# Substitutions in a nanobody against a Massilia DUF2442 protein

Our target was a DUF2442 domain-containing protein from Massilia.

Target sequence, possibly a single domain: MDGIYFSCADVTSLSPHGFWLQCGEEELYLPFVEFPVFEHATIAQICRVRCVSTGRVYWPELDVDLTLEAIRNPMAYPRDSMNYDC

Starting nanobody, numbered sequentially along its chain: QVKLEESGGGSVQTGGSLRLTCAASGRTSGIYVMGWFRQAPGKEREFVSGIRAVGGGTGYADSVKGRFTISRDNAKNTVDLQMNSLKPEDTAIYYCAALVFATRGGRYTLENYWGQGTQVTVSS

The predicted pose of the binder on its target:
């Protein structure tokens, strides 16, 4: 297990306020005000995202590891017996 | 680390009101969302309400919409749950919860924190 595999998550658009992450048929929005680790990142660093397990995404150049459910439904997390595939 | 301390629980009659408060202390600057869950006897823990730290967006379980109101005080690092028109079905232990951004082993991630819980009892 190493390197970049085909991602089940892709950054599809990016603006000064945040970016969109495509996971399968779903799009998830990550605003920079809620995710400040990305605010000063380069476009390349943000776009280099991979799935590391079911329902988890990782940005290797930023060392950021997030659960998709925490992005999708943070208020009800941790109804944490559920993980979502991209 | 973040510590969460609940207060305001107690007993009321049907139709009554209670206000729960959750005070956060420690590294509160990384809080992403705070909220309330509850667990009634013999049932699984369920989501009640939540509020985003940035922007203040709120969410509610269908069973409490229109009766409960969540609010946040940034200056005090507290989150309140105003519970109106209480029913016996609202009887439960109410837990404060928070998702907090943290670095663990050099890796940036979200961590869960829970309070110890406060009992709410609604009698007929």

Every structure and effect on binding here came from computation, not experiment.

## Y32F and N112I

Let's begin with the binder's Tyr32, in CDR1. It lay against target Glu34, Phe35 and Pro74 and hydrogen-bonded to the Ala70 backbone, while Asn112 in CDR3 brushed target Tyr77 and Pro78. The predicted consequence of Y32F and N112I was greatly weakened binding. The mutant could not be placed reliably, leaving the cause unclear, and our starting sequence remained the working design.

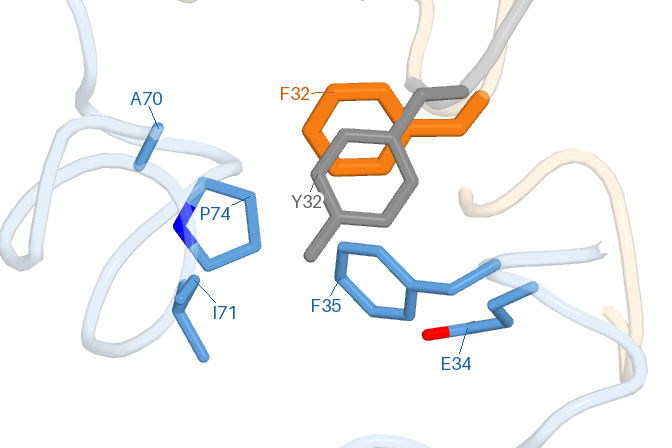
Y32F laid onto the earlier pose near target Glu34, Phe35 and Pro74, with the old side chain gray, the new orange and target residues blue. Only one of the repeated predictions is pictured each time, with dashes for its possible hydrogen bonds; the text goes by what most predictions agree on, which may be fewer bonds.

## A102V and N112P

In CDR3, Ala102 had no lasting target contact and Asn112 only that light touch. Predicted binding by the A102V, N112P mutant surpassed that of the working design, so both were kept. Val102 stayed clear, but Pro112 settled against target Pro78, although binder Tyr32 lost its hydrogen bond. Proline may have stiffened the loop while offering a nonpolar face, though valine could also have contributed.

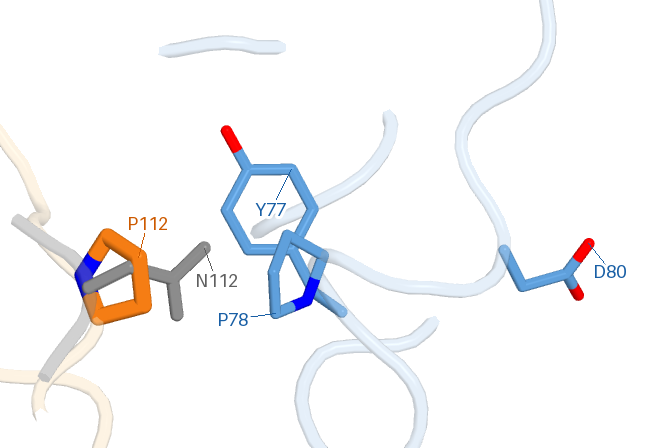
N112P beside target Tyr77, Pro78 and Asp80.

## Y32L and F101M

Binder Tyr32 and Phe101, from CDR3, both touched target Phe35. We changed them by Y32L and F101M, and what followed for modelled binding was severe impairment. No dependable complex emerged. Perhaps removing both aromatic rings left the target's phenylalanine poorly covered.

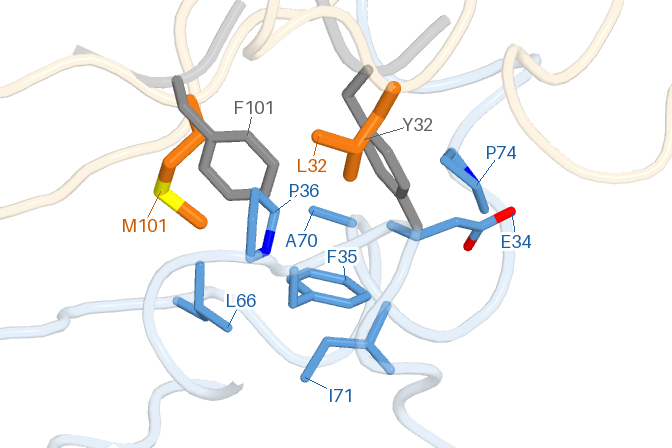
Y32L and F101M around target Glu34, Phe35 and Pro74.

## V54W, G59L, L99Y and R107Y

In CDR2, Val54 met target Val33 and Glu34, and Gly59 skimmed target Met75. In CDR3, Leu99 rested on target Pro74 and Tyr77, while Arg107 lay against target Tyr58 and salt-bridged Asp65. The computed consequence of these substitutions was much weaker binding, with no trustworthy placement. Added bulk and the missing positive charge were both plausible causes.

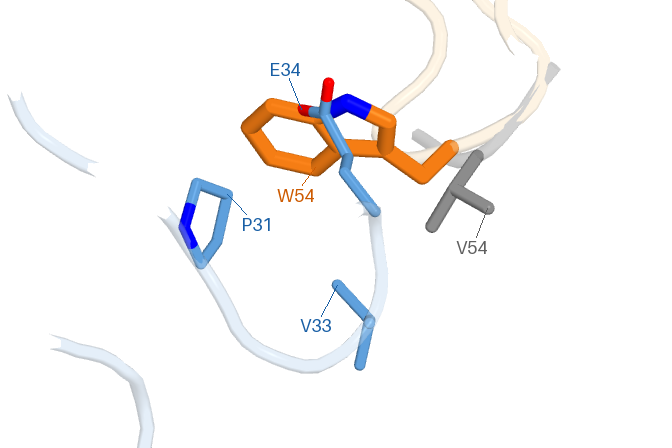
V54W laid onto the earlier pose near target Pro31, Val33 and Glu34.

## R52I and P112M

Arg52, in CDR2, salt-bridged target Glu34 and touched Met75; binder Pro112 sat against target Pro78. Predicted binding by the R52I, P112M mutant trailed the working design badly, and its position was uncertain. Isoleucine cannot pair with a carboxylate, and methionine lacks proline's rigidity, so either might have mattered.

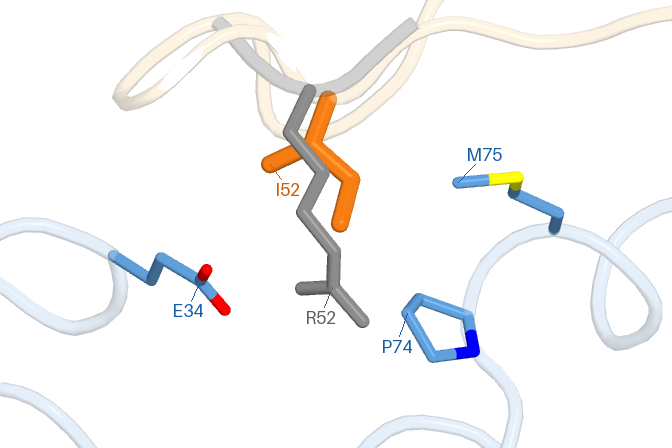
R52I near target Glu34, Pro74 and Met75.

## Y32L

Now consider Y32L alone, replacing the ring that met target Glu34, Phe35 and Pro74. What followed for predicted binding was enhancement, and this became the working design. Leu32 touched only Glu34, but binder Val33 regained target Met75, Ala97 reached target Pro78, and framework Trp114 hydrogen-bonded to that proline's backbone. The smaller side chain may have let the nanobody seat better. This also pointed to F101M as the liability in the earlier pair.

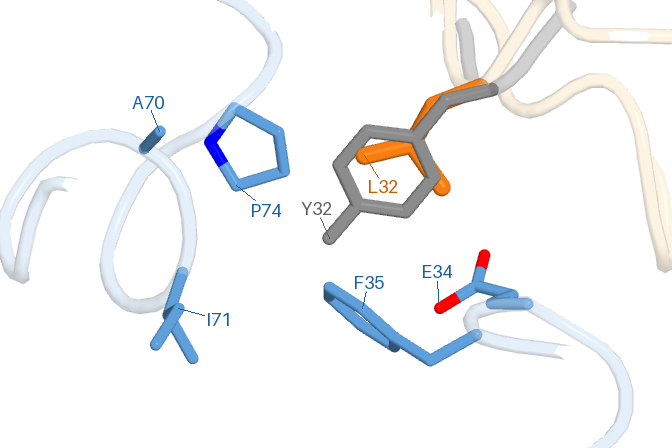
Y32L near target Glu34, Phe35 and Pro74.

## L32Y, V54H, T58H and R107D

Binder Leu32 and Val54 both touched target Glu34, Thr58 in CDR2 grazed target Met75, and Arg107 paired with target Asp65. The modelled consequence of these substitutions was sharply weakened binding, without a credible arrangement of the chains. An aspartate facing Asp65 could have been repelled, although its effect was not isolated.

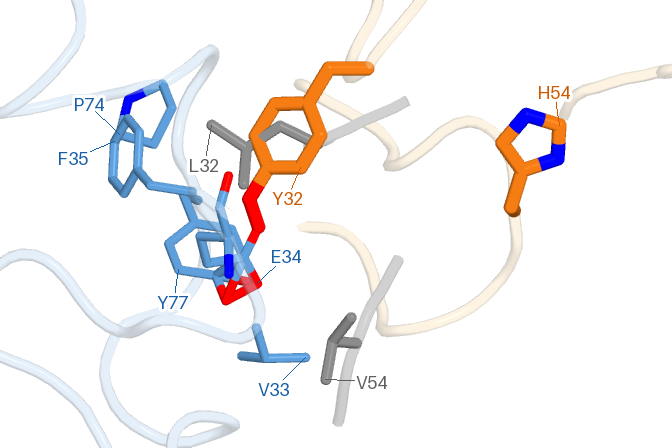
L32Y and V54H near target Val33, Glu34 and Phe35.

## L110P and P112G

Leu110, in CDR3, made a hydrophobic contact with target Leu66, and binder Pro112 with target Pro78. Computed binding by the L110P, P112G mutant fell far behind the working design. No reliable fit was found. Restricting the backbone at one position and freeing it at the other may have distorted the loop.

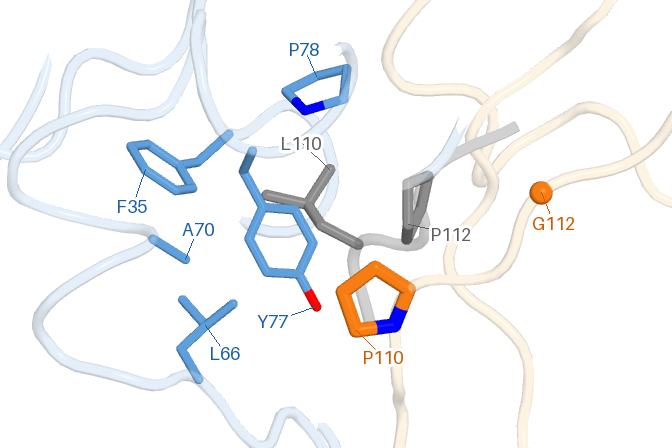
L110P and P112G near target Leu66, Tyr77 and Pro78.

## L32H and Y108I

Binder Leu32 touched target Glu34. Tyr108, in CDR3, covered target Val37 and Val64 and formed backbone-to-backbone hydrogen bonds with Asp63 and Asp65 of a target strand. After L32H and Y108I, predicted binding was heavily impaired. Yet Ile108 preserved those contacts, and His32 added target Phe35. Binder Thr109 and Trp114 lost their hydrogen bonds to the target backbone, which may account for some of the drop.

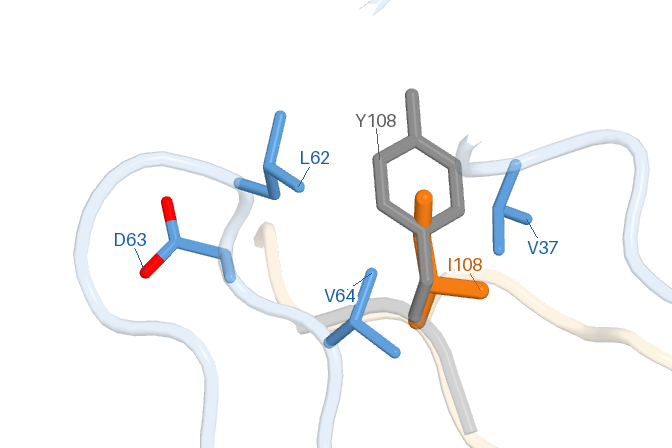
Y108I near target Val37, Asp63 and Val64.

## L32Y, V102A, G105S and P112N

These substitutions restored the starting sequence, except for a serine at 105. Beforehand, binder Leu32 touched target Glu34 and Pro112 touched target Pro78, while Val102 and Gly105 had no steady partners. The predicted consequence was weakened binding. Tyr32 recovered its original contacts, but Asn112 only skirted Pro78, and binder Trp114 lost its hydrogen bond there. Extra contact at 32 apparently could not offset a looser hold around Pro78.

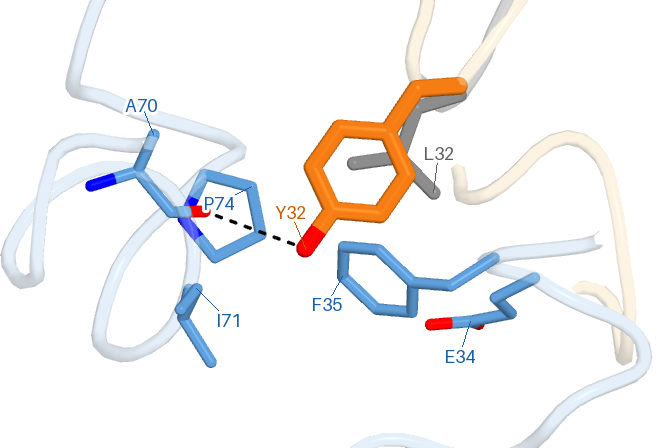
L32Y near target Glu34, Phe35, Ala70 and Pro74.

## T58N

Binder Thr58 made only glancing contact with target Met75. Modelled binding by the T58N mutant trailed the working design by a wide margin. Asparagine touched Met75 just as lightly, so local contacts did not explain this. Farther away, binder Arg107 lost close packing with target Asp65, and Trp114 its hydrogen bond. Threonine's branched side chain perhaps helped hold CDR2 in shape.

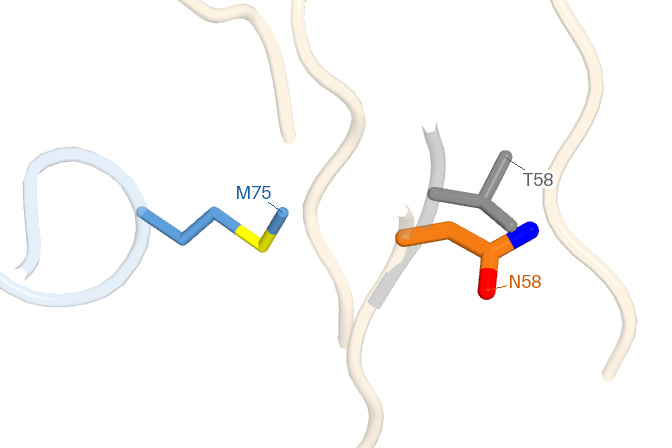
T58N beside target Met75.

## V33Y, F101Y, R107L and T109N

Binder Val33, in CDR1, sat against target Pro74 and Met75, and Phe101 against target Glu34 and Phe35. Binder Arg107 and Thr109 held target Asp65, by salt bridge and backbone hydrogen bond respectively. What followed these substitutions was severe impairment of predicted binding, with the placement left in doubt. Crowding at 33 or losing the salt bridge could have contributed.

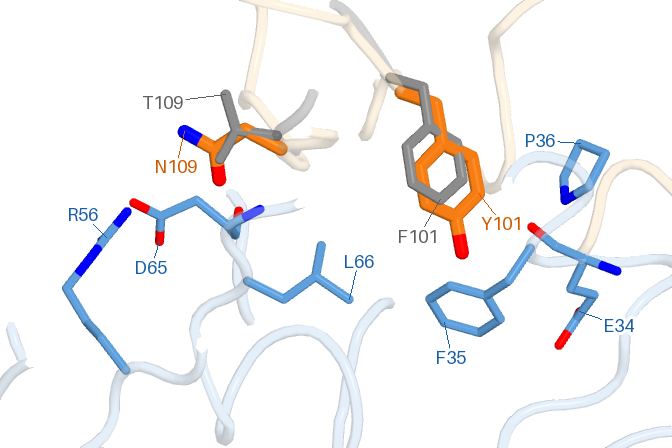
F101Y and T109N laid onto the earlier pose near target Phe35, Asp65 and Leu66.

## G55T, Y108T, T109V and E111D

Binder Tyr108 and Thr109 lay along the target strand carrying Asp65; Gly55 in CDR2 and Glu111 in CDR3 made no persistent contact. The computed consequence of these substitutions was strengthened binding, and all four entered the working design.

Thr55 now hydrogen-bonded to target Glu34. Thr108 kept the strand pairing and both valine contacts, Val109 traded its hydrogen bond for packing against Asp65, and Asp111 stayed clear. Binder Trp114 lost its hydrogen bond, so that bond was not essential. Threonine and valine favor extended backbones and may have suited the pairing, but no substitution could be credited individually.

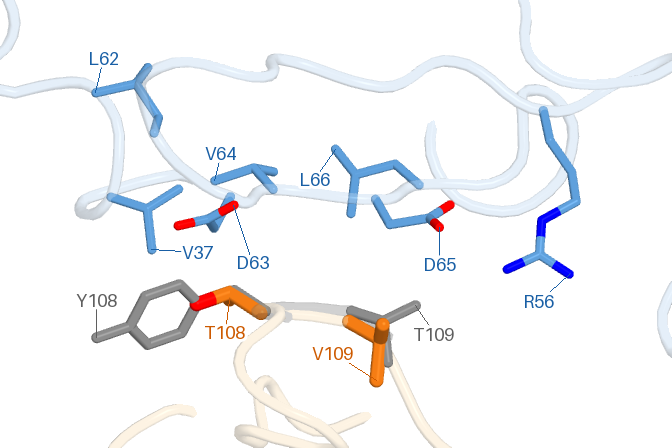
Y108T and T109V along target Val37, Asp63, Val64 and Asp65.

## R52A and L110G

Binder Arg52 salt-bridged target Glu34 and touched Pro74 and Met75, while Leu110 met target Leu66. Predicted binding by the R52A, L110G mutant lagged far behind the working design, with no convincing complex. Trimming both side chains presumably sacrificed a charge pair and a hydrophobic anchor together.

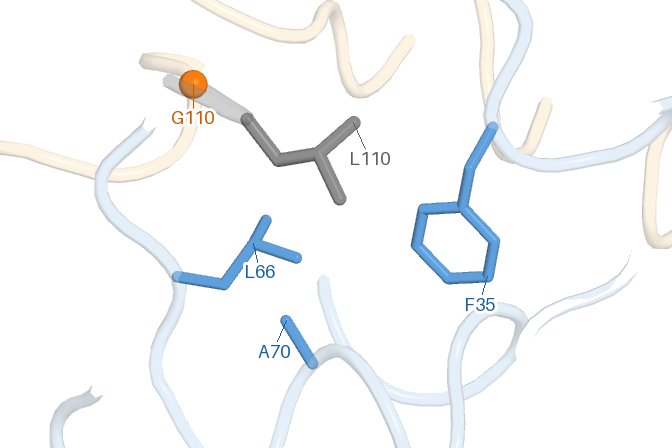
L110G near target Phe35, Leu66 and Ala70.

## L32Y, F101W, T108Y and V109T

Binder Leu32 touched target Glu34 and Pro74, Phe101 met target Phe35, and Thr108 and Val109 followed the target strand. With these substitutions, modelled binding was greatly impaired. Yet Trp101 reached further, to target Val37 and Leu66, Tyr32 regained Phe35, Tyr108 kept the pairing, and Thr109 recovered its hydrogen bond. The contacts offered no clear explanation, though the larger rings may have been crowded.

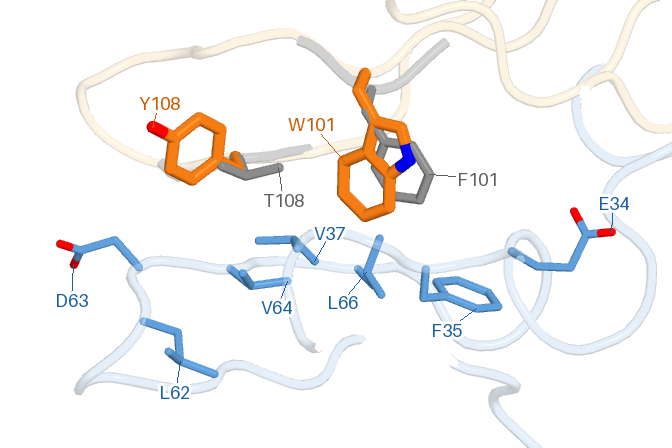
T108Y and F101W near target Phe35, Val37, Val64 and Leu66.

## V33D, G57P, F101L and R107N

Binder Val33 touched target Pro74 and Met75, Gly57 in CDR2 grazed Met75, Phe101 met target Phe35, and Arg107 paired with target Asp65. The predicted consequence of these substitutions was much weaker binding. The nanobody shifted: Asp33 hydrogen-bonded to the Met75 backbone, Pro57 brushed Pro74, Leu101 kept Phe35, and Asn107 hydrogen-bonded to target Asp63. Those new bonds probably could not compensate for a lost salt bridge and a charge against a nonpolar patch.

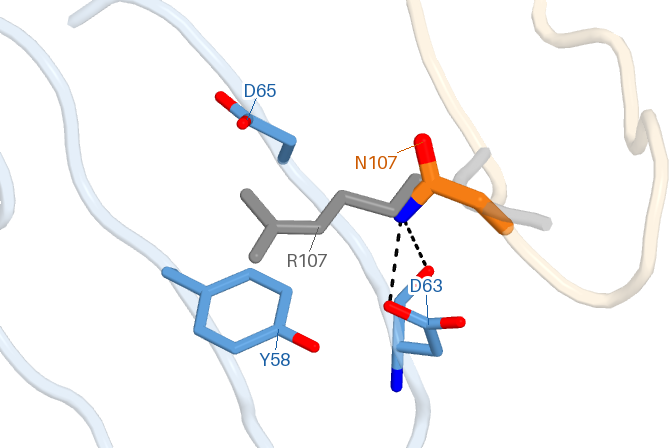
R107N near target Tyr58, Asp63 and Asp65.

## G59L and R107H

Binder Gly59 skimmed target Met75, while Arg107 engaged target Tyr58 and Asp65. Computed binding by the G59L, R107H mutant trailed the working design by far. Leu59 pressed against Met75, and His107 kept Tyr58 but lost Asp65. Shorter and usually neutral, histidine was likely a poor replacement for arginine, although leucine's bulk could also have hurt.

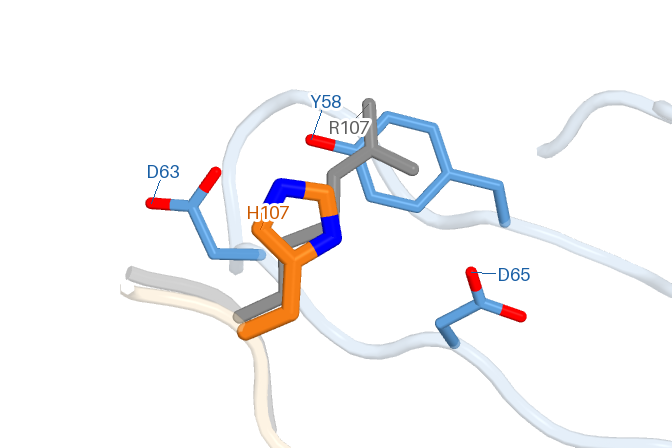
R107H near target Tyr58, Asp63 and Asp65.

## The resulting design

The best design carried Y32L, G55T, A102V, Y108T, T109V, E111D and N112P. It was predicted to bind far better than the start, through a confidently modelled interface.

Its sequence: QVKLEESGGGSVQTGGSLRLTCAASGRTSGILVMGWFRQAPGKEREFVSGIRAVTGGTGYADSVKGRFTISRDNAKNTVDLQMNSLKPEDTAIYYCAALVFVTRGGRTVLDPYWGQGTQVTVSS

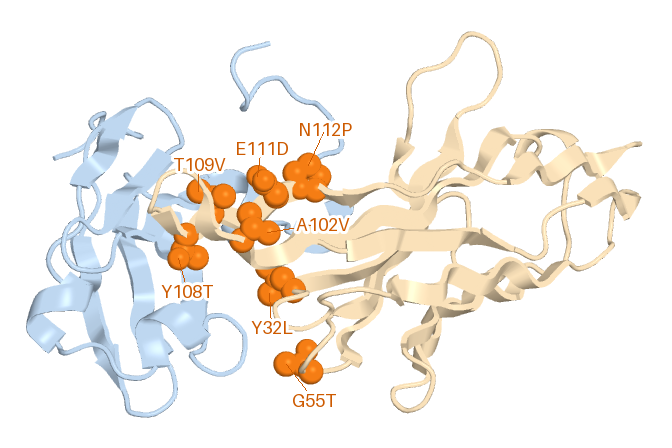
The final complex, with the target pale blue, the binder pale orange and side chains differing from the start as orange spheres.

So what did the predictions favor against this target? They favored binder arginines at 52 and 107, facing target Glu34 and Asp65, with Thr55 also bonding to Glu34. Every mutant lacking either arginine fared badly, though always alongside other substitutions. They also favored backbone pairing between binder position 108 and the target strand from Asp63 to Asp65, where threonine sufficed, with valine next door at 109.

The remaining interface was largely nonpolar. Binder Phe101 covered target Phe35, and Leu110 met target Leu66. Binder Leu32, Val33, Phe47 and Leu99 surrounded the target's Pro74 to Tyr77 stretch, while Pro112 and Trp114 held target Pro78.

The clearest single-substitution preferences were leucine over tyrosine at 32 and threonine over asparagine at 58. More tentatively, the predictions argued against replacing Phe101, Leu110 or Pro112, against bulk at 54 or 59, and against taking extra contacts as proof of a better design.